# Nanobody mutations against a putative redox protein from Actinomycetes

The target is a putative redox protein from Actinomycetes, annotated as a regulator of disulfide bond formation.

Target sequence, possibly a single domain: MTTDGPADAGTDPDQDSPAPAATVDSRGRRCPLPIIDLARAFGSVVPGGTITLWADDPAAGPDVAAWCRLRGQELVAARALPAGGEEFVIRRLA

Starting nanobody, numbered sequentially along the chain: QVQLQESGGGLVQPGGSLRLSCAASGFTISDSLMSWVRQAPGEGREWVSTIIGFSDSIYYADSVKGRFTIARDNVKNTLYLLMDSLKSDDTAVYYCARFNVGDDFSIYWGQGTQVTVSS

Structure prediction before any mutation:
């Protein structure tokens, strides 16, 4: 699936089995795309599992934090990546 | 049921201004990621602007920065696009879109409103 922004709105095929963890690489994608990428991946992780999001747009952090508050999910960690950008670890609580 | 109704389009000369409205029902825009997207004749859809209702962050495509302003009225549950310094390249059908960014990711589209910029 090749999507370059909110306007390119394909719905992914249904995932067969959620996993205990997923990694979403949104580096090189400008906001709001990292939040959309996180939201698309949310259902792929079981409750209690984690999503690791990588993003390098400096506006992503406040948006990730606000998304977690809205959805009742836990932002476990936010840390700088050695090559630039940030890593966010989100625990799915429900 | 989610509904989005755009209005405010029309014919305007280059350099002119328009305000588009998107009346929303069936959900609360302050809990949503809301976007304007446009489609010019014979082209694909082009993202214009997004407001992230739950963080108040606002983003614009480079082609409209400094000319367009996205805004909302939470009491009326209505999204706006204020368009200034319009150019012929802005001619398009403008759509309001709601991104459901929860467990059940989906996108809802309005019917569109035509904006025509010509001499």
């Amino acid at each position: 699936m090749t999507t370059d922004g909110p306007a390119d709105a394909g719905t992914d095929p249904d995932q067969d089995s959620p996993a205990p963890a997923a990694t979403v690489d949104s580096r090189g994608r400008r906001c709001p795309l990292p939040i959309i990428d996180l939201a698309r991946a949310f259902g792929s992780v079981v409750p209690g599992g984690t999503i690791t999001l990588w993003a390098d747009d400096p506006a992503a952090g406040p948006d990730v934090a606000a998304w977690c508050r809205l959805r009742g999910q836990e932002l476990v960690a936010a840390r700088a990546l050695p090559a630039g950008g940030e890593e966010f670890v989100i625990r799915r609580l429900a | 049921q989610v509904q989005l109704q755009e209005s405010g389009g029309g014919l305007v000369q280059p350099g002119g201004s328009l305000r588009l409205s998107c009346a929303a029902s069936g959900f609360t825009i302050s809990d949503s990621l809301m976007s304007w997207v446009r489609q010019a004749p014979g082209e694909g859809r082009e993202w214009v602007s997004t407001i992230i209702g739950f963080s108040d962050s606002i983003y614009y495509a480079d082609s409209v920065k400094g000319r367009f302003t996205i805004a909302r009225d939470n009491v009326k549950n209505t999204l706006y696009l204020l368009m200034d310094s319009l150019k012929s390249d802005d001619t398009a059908v403008y759509y309001c879109a709601r991104f459901n960014v929860g467990d059940d990711f989906s996108i809802y589209w309005g019917q569109g409103t035509q904006v025509t910029v010509s001499s």

All structures here are predicted, and each mutation's effect is inferred from the computed interface rather than measured.

## 1. Phe99 to Leu and Phe105 to Tyr

The first candidate pairs Phe99 to Leu with Phe105 to Tyr in the binder's CDR3, and it ranks worse than the start. Originally Phe99 rests against the target's Pro6 and Ile36, while Phe105 covers its helical residues Ile36, Ala39 and Arg40. The mutant cannot be placed reliably, and the pair alone cannot tell us which mutation is responsible. The starting sequence remains the working design.

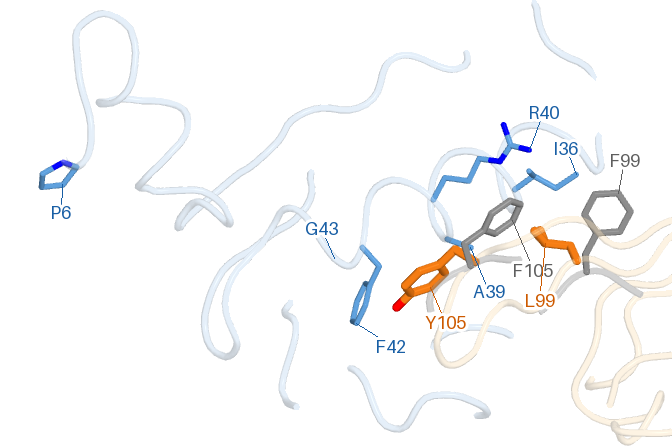
Phe99 to Leu and Phe105 to Tyr, with old side chains gray, new ones orange, and target residues including Pro6, Ile36, Ala39 and Arg40 blue. Each close-up shows one of several predicted models, with close polar atoms joined by dashes; the text counts only contacts that most of the models share.

## 2. Phe99 to Leu

With Phe99 to Leu alone, the modelled interface also deteriorates. The ring's contacts with target Pro6 and Ile36 give way to an uncertain pose. Leucine is still hydrophobic, so the position may need the reach or flat face of an aromatic ring.

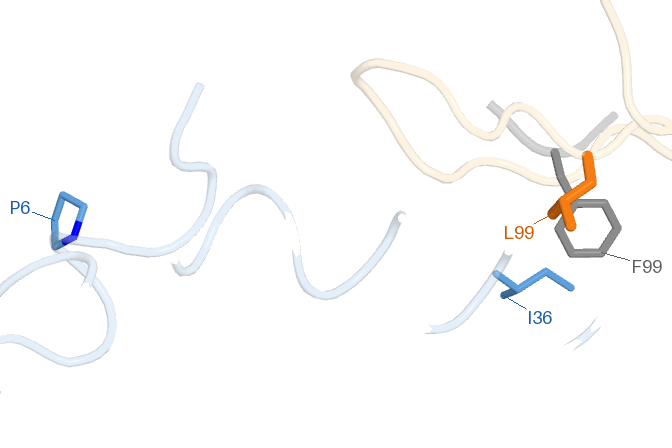
Phe99 to Leu beside target Pro6 and Ile36.

## 3. Asp103 to Trp

Asp103 to Trp, in CDR3, leaves the ranking essentially unchanged. The aspartate only grazes the target's Phe42, Gly43 and Arg71, whereas the indole settles against Phe42 and Arg92. That extra packing brings no computed gain, and the working design keeps aspartate.

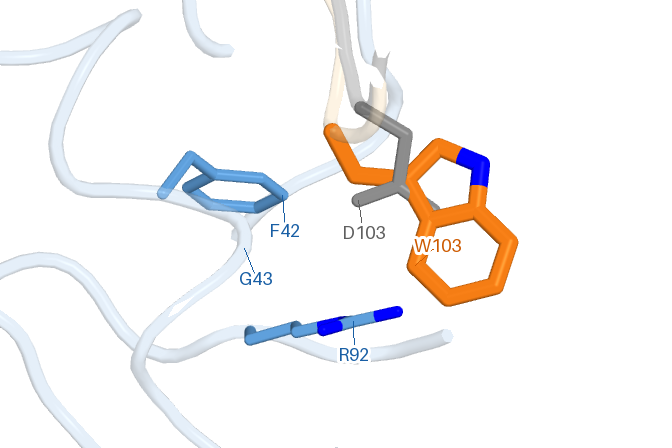
Asp103 to Trp with target Phe42, Gly43 and Arg92.

## 4. Ile52 to Phe and Phe99 to Leu

Combining Ile52 to Phe in CDR2 with Phe99 to Leu is computed to be highly unfavorable. Ile52 ordinarily lies against target Asp63, and Phe99 against Pro6 and Ile36, but neither replacement has a dependable position. Since Leu99 alone costs less, the ring at 52 probably adds a penalty, perhaps by crowding the binder's hydrogen bonds to Asp63.

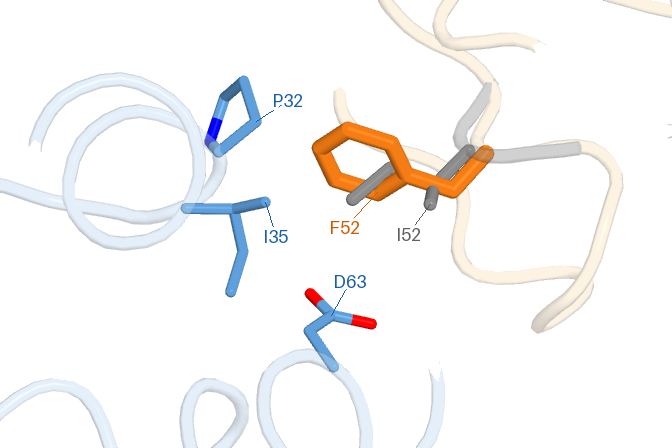
Ile52 to Phe, overlaid on the earlier pose, near target Pro32, Ile35 and Asp63.

## 5. Phe105 to Met

The modelled interaction gets weaker with Phe105 to Met. The phenyl ring spans target Ile36, Ala39 and Arg40, and with methionine the docking becomes uncertain. A flexible chain may cover this helical surface less well than a broad, rigid ring.

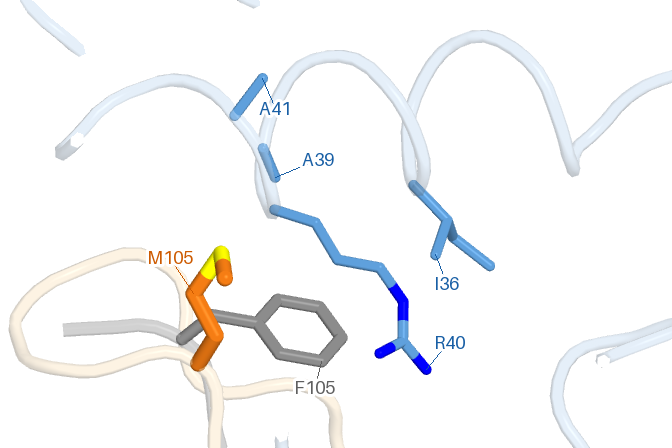
Phe105 to Met, superposed on the earlier pose, with target Ile36, Ala39 and Arg40.

## 6. Ile107 to Leu

Ile107 to Leu, late in CDR3, ranks far worse. Isoleucine touches Ala9 near the target's N terminus, and the leucine variant yields no trustworthy arrangement. So modest a contact hardly explains the loss; isoleucine's branching close to the backbone might help shape the loop.

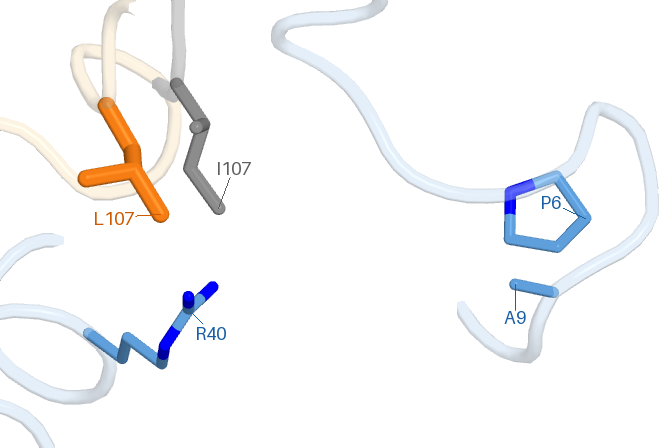
Ile107 to Leu near target Pro6, Ala9 and Arg40.

## 7. Val101 to Leu

With Val101 to Leu in CDR3, the modelled interface improves. Both residues sit against the target's Ala39 and Trp67 and make a backbone hydrogen bond to Trp67. As the partners are unchanged, the contacts do not explain the gain, though the longer side chain might fit more snugly between them. This candidate becomes the working design.

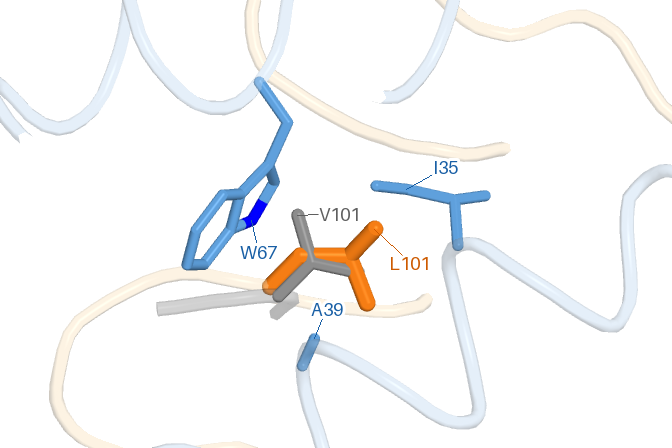
Val101 to Leu among target Ile35, Ala39 and Trp67.

## 8. Phe99 to Tyr

Phe99 to Tyr is computed to be favorable. In the working design the phenylalanine leans on target Ile36; tyrosine preserves this and adds a hydrogen bond to the backbone of target Pro6. Elsewhere, a salt bridge between binder Asp103 and target Arg71 disappears. Keeping the ring while adding a polar group plausibly helps in this setting, and Tyr99 is carried forward with Leu101.

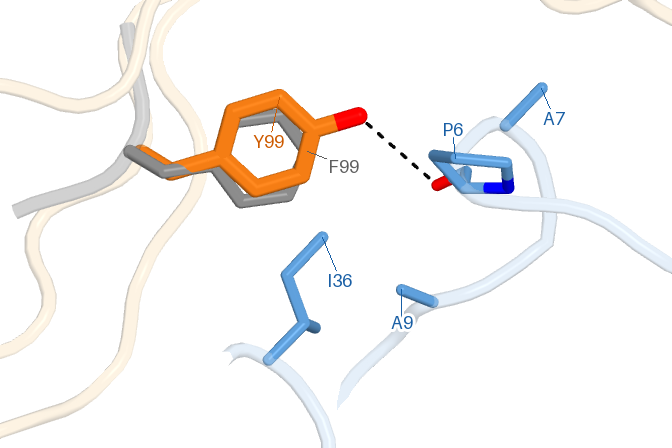
Phe99 to Tyr, with the old binder overlaid on the new pose, near target Pro6, Ala7, Ala9 and Ile36.

## 9. Tyr59 to Phe

Tyr59 to Phe, in CDR2, makes the modelled interaction much weaker. The ring still meets the target's Cys31, Pro32 and Ala59, but it loses both its hydrogen bond and its packing with target Asp63. Binder Ser55 also stops packing against that aspartate. Only a hydroxyl has been removed, which suggests that its bond to the carboxylate is an important anchor. Tyrosine stays.

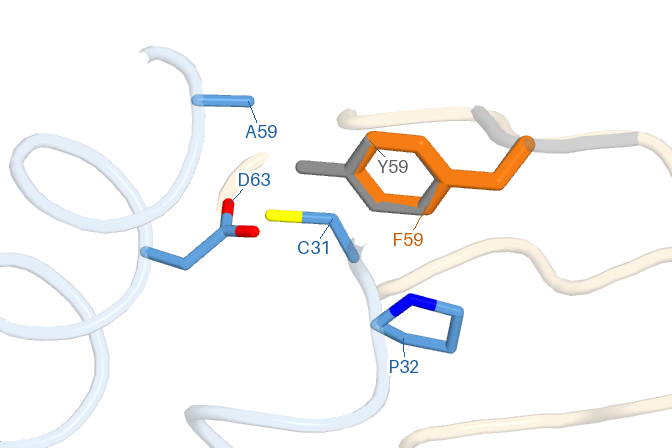
Tyr59 to Phe with target Cys31, Pro32, Ala59 and Asp63.

## 10. Phe54 to Glu

The modelled interface deteriorates sharply with Phe54 to Glu. This CDR2 ring lies on a hydrophobic helical patch formed by target Ala66, Trp67 and Leu70, and the mutant has no well-defined pose. Glutamate would give up that packing and bring a negative charge near target Asp63, and either could account for the loss.

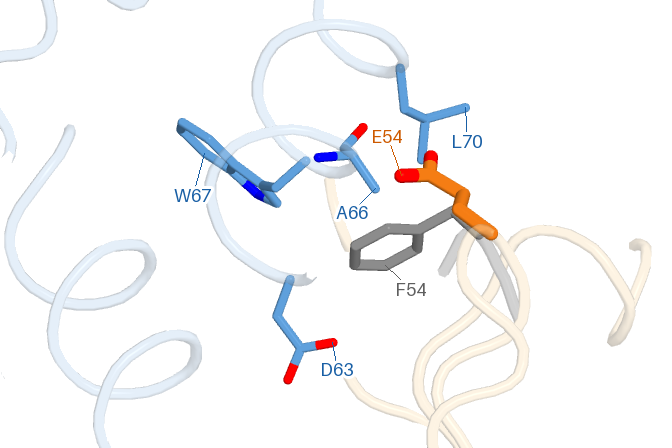
Phe54 to Glu, placed on the earlier pose, with target Asp63, Ala66, Trp67 and Leu70.

## 11. Met34 to Val and Ser55 to Ala

A candidate carrying Met34 to Val in CDR1 and Ser55 to Ala in CDR2 ranks better. Residue 34 makes no persistent contact with the target in either form. At 55, alanine gives up serine's hydrogen bond to target Asp63 but remains nestled against it, so that bond appears dispensable. The gain could arise within the nanobody or at the interface, and neither mutation can be credited separately. Both enter the working design.

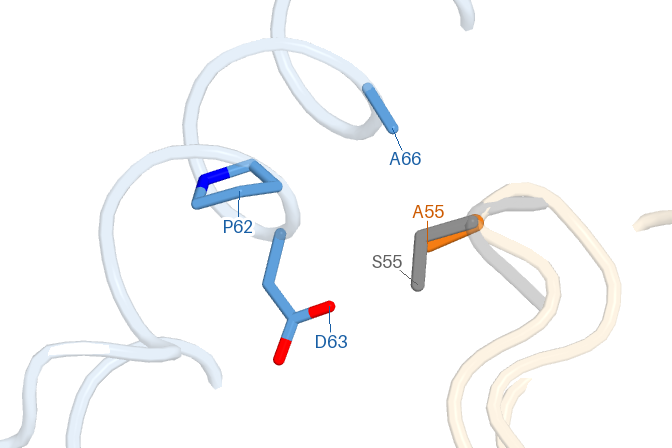
Ser55 to Ala beside target Pro62, Asp63 and Ala66.

## 12. Leu101 to Trp and Phe105 to Gln

Together, Leu101 to Trp and Phe105 to Gln are computed to be strongly unfavorable. Leu101 had bridged target Ala39 and Trp67, with Phe105 nearby over Ile36, Ala39 and Arg40; now the binder has no reliable placement. Tryptophan may be too large, glutamine too polar, or both.

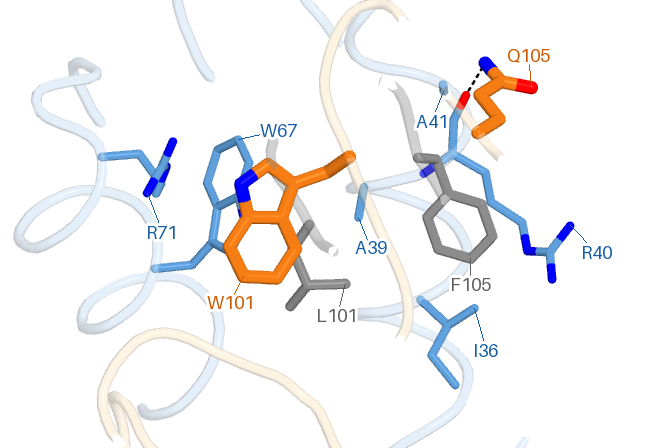
Leu101 to Trp and Phe105 to Gln, with target residues including Ile36, Ala39, Arg40 and Trp67.

## 13. Thr50 to Phe

Thr50 to Phe, at the start of CDR2, ranks much worse. Threonine touches target Pro32, and phenylalanine reaches both Pro32 and Ile36. Its neighbors change too: binder Ile52 gains contact with Pro32 while framework Trp47 loses it. The bulky ring seems to disturb the fit around the proline, even though it touches more of the target.

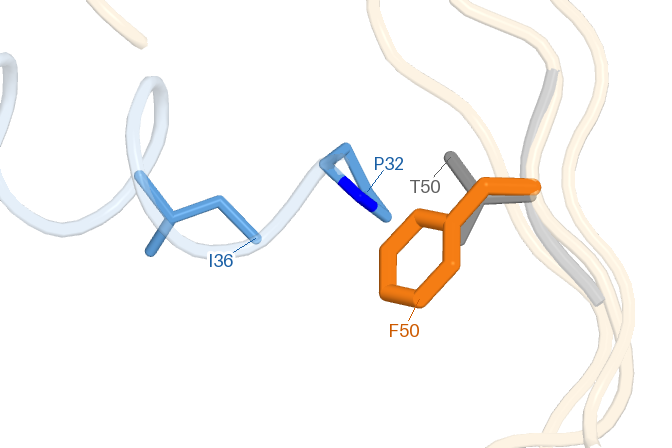
Thr50 to Phe against target Pro32 and Ile36.

## 14. Thr50 to Ile

With Thr50 to Ile, the modelled interaction again gets far weaker. The threonine contact with target Pro32 is replaced by a pose too uncertain to interpret. Both substitutions tried here add bulk and remove a hydroxyl, so the position may depend on small size, polarity or both.

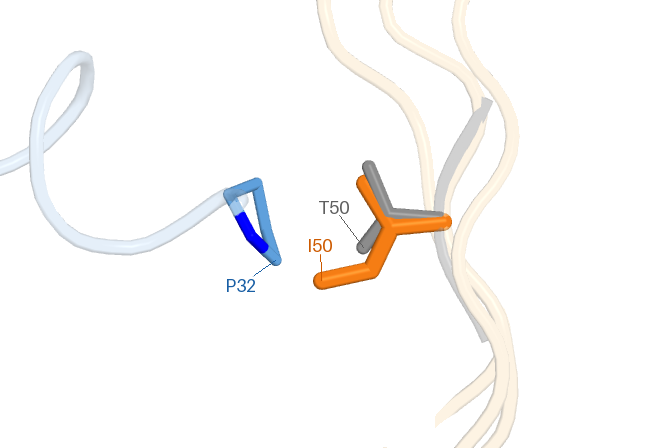
Thr50 to Ile, overlaid on the earlier pose, beside target Pro32.

## 15. Gly102 to Pro

Gly102 to Pro in CDR3 causes a large deterioration of the modelled interface. Glycine only brushes target Ala39 and Arg71, and the proline variant cannot be docked with confidence. The cause is probably conformational: proline restricts the backbone and removes its amide hydrogen, right beside Leu101 and its backbone bond to target Trp67.

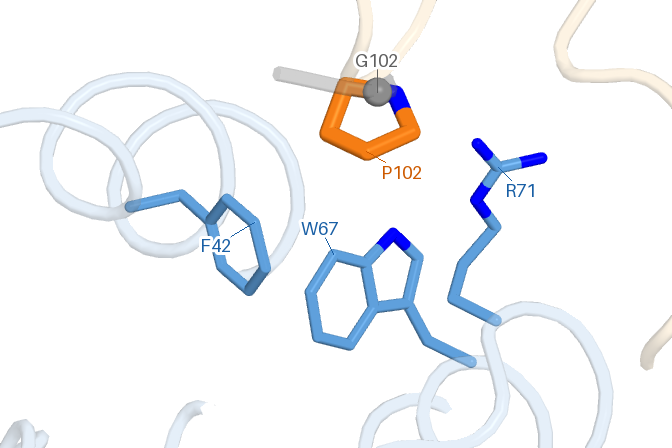
Gly102 to Pro near target Phe42, Trp67 and Arg71.

## 16. Tyr99 to Phe

The reversion Tyr99 to Phe ranks about level with the working design. Both rings contact target Ile36, and in this background the tyrosine no longer shows its bond to target Pro6. Taken with the earlier leucine result, this points to the ring as the lasting requirement, with the hydroxyl's value depending on context. Tyr99 is retained.

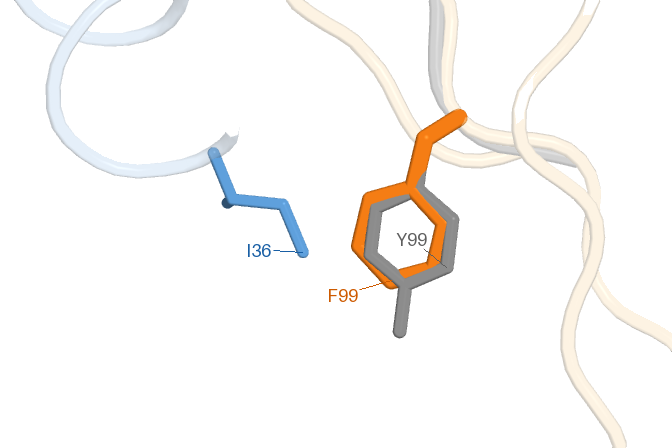
Tyr99 to Phe beside target Ile36.

## 17. Ala55 to His

Ala55 to His is computed to be very unfavorable. Alanine touches target Asp63, while histidine extends to Pro62 and Ala66 as well. The added contacts do not themselves explain the loss. Since serine and alanine are both accommodated, the imidazole may simply be too large to let CDR2 sit comfortably.

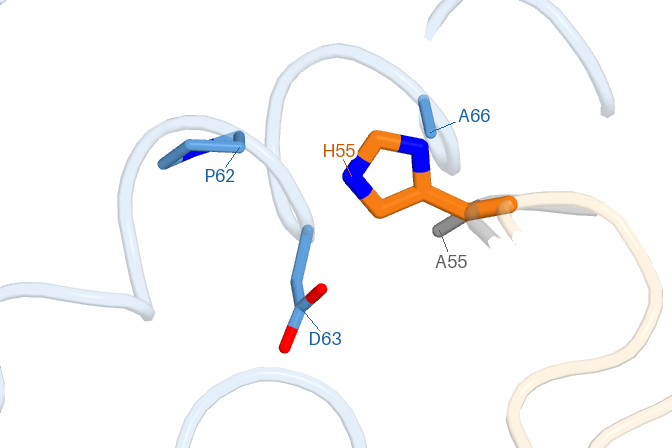
Ala55 to His with target Pro62, Asp63 and Ala66.

## 18. Asp31 to Val and Ser57 to Tyr

Asp31 to Val in CDR1, combined with Ser57 to Tyr in CDR2, ranks far worse. Beforehand, Asp31 rests on target Leu70 and Ser57 hydrogen-bonds to target Asp63; afterwards no dependable pose emerges. Replacing a small donor with a large ring beside Asp63 is a plausible cause, but the effect of Val31 cannot be separated out.

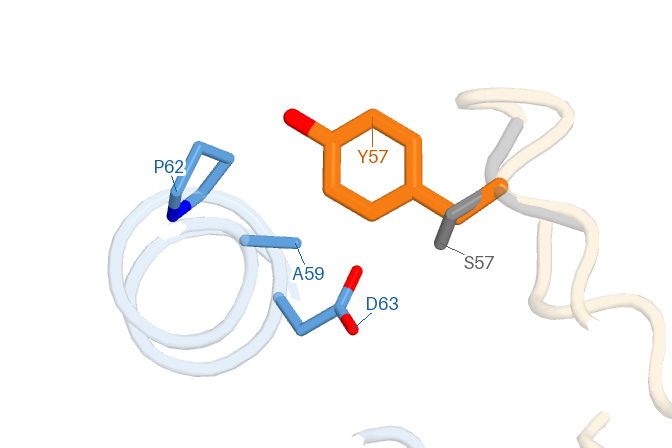
Ser57 to Tyr, superposed on the earlier pose, near target Ala59, Pro62 and Asp63.

## 19. Leu101 to Val

The reversion Leu101 to Val is computed to be roughly neutral. Valine keeps the contacts with target Ala39 and Trp67, including the backbone hydrogen bond, although binder Asp103 loses a salt bridge to target Arg92. Leucine's earlier advantage is not evident in this background, but the working design keeps it.

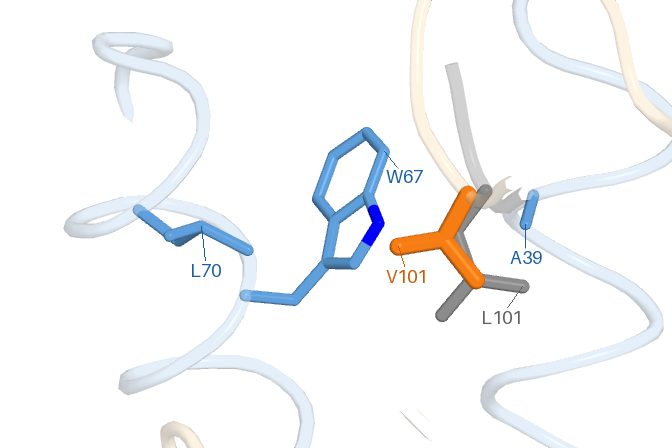
Leu101 to Val, with the old binder overlaid on the new pose, among target Ala39, Trp67 and Leu70.

## What the predictions favor

The best design carries Met34 to Val, Ser55 to Ala, Phe99 to Tyr and Val101 to Leu. It ranks far better than the start, and its interface is predicted with confidence.

Final sequence: QVQLQESGGGLVQPGGSLRLSCAASGFTISDSLVSWVRQAPGEGREWVSTIIGFADSIYYADSVKGRFTIARDNVKNTLYLLMDSLKSDDTAVYYCARYNLGDDFSIYWGQGTQVTVSS

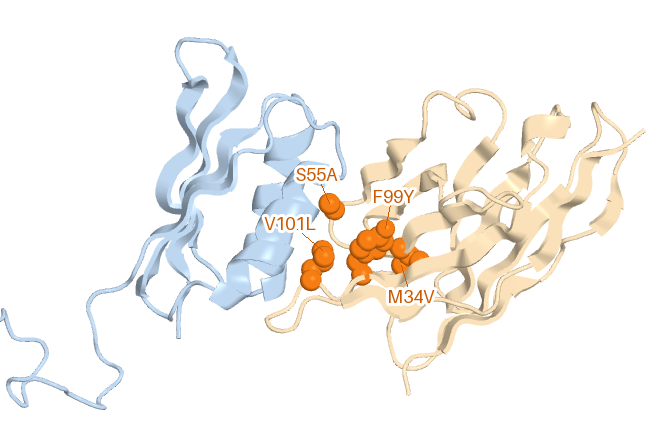
The final complex, with the target pale blue, the binder pale orange and side chains that differ from the start as orange spheres.

The predictions favor a closely fitted CDR2 around the target's Pro32 and Asp63. Binder Tyr59 needs its hydroxyl for Asp63, position 50 prefers threonine to larger hydrophobic residues, and position 55 is best kept small. Ile52 and the hydrogen-bonding Ser57 also seem worth keeping, although each is changed only as part of a pair.

On the target's helical surfaces, the modelled interface rests on aromatic rings: Phe54 against Ala66, Trp67 and Leu70, tyrosine or phenylalanine at 99 against Ile36, and Phe105 over Ile36, Ala39 and Arg40. Leucine or valine suits binder position 101, between target Ala39 and Trp67. Gly102 and Ile107 may support the shape of CDR3, while position 103 tolerates either aspartate or tryptophan.

The predictions argue against a negative charge at 54, loss of the ring at 99 or 105, proline at 102, leucine at 107 and added bulk in CDR2, where touching more of the target can come with a much weaker modelled interaction.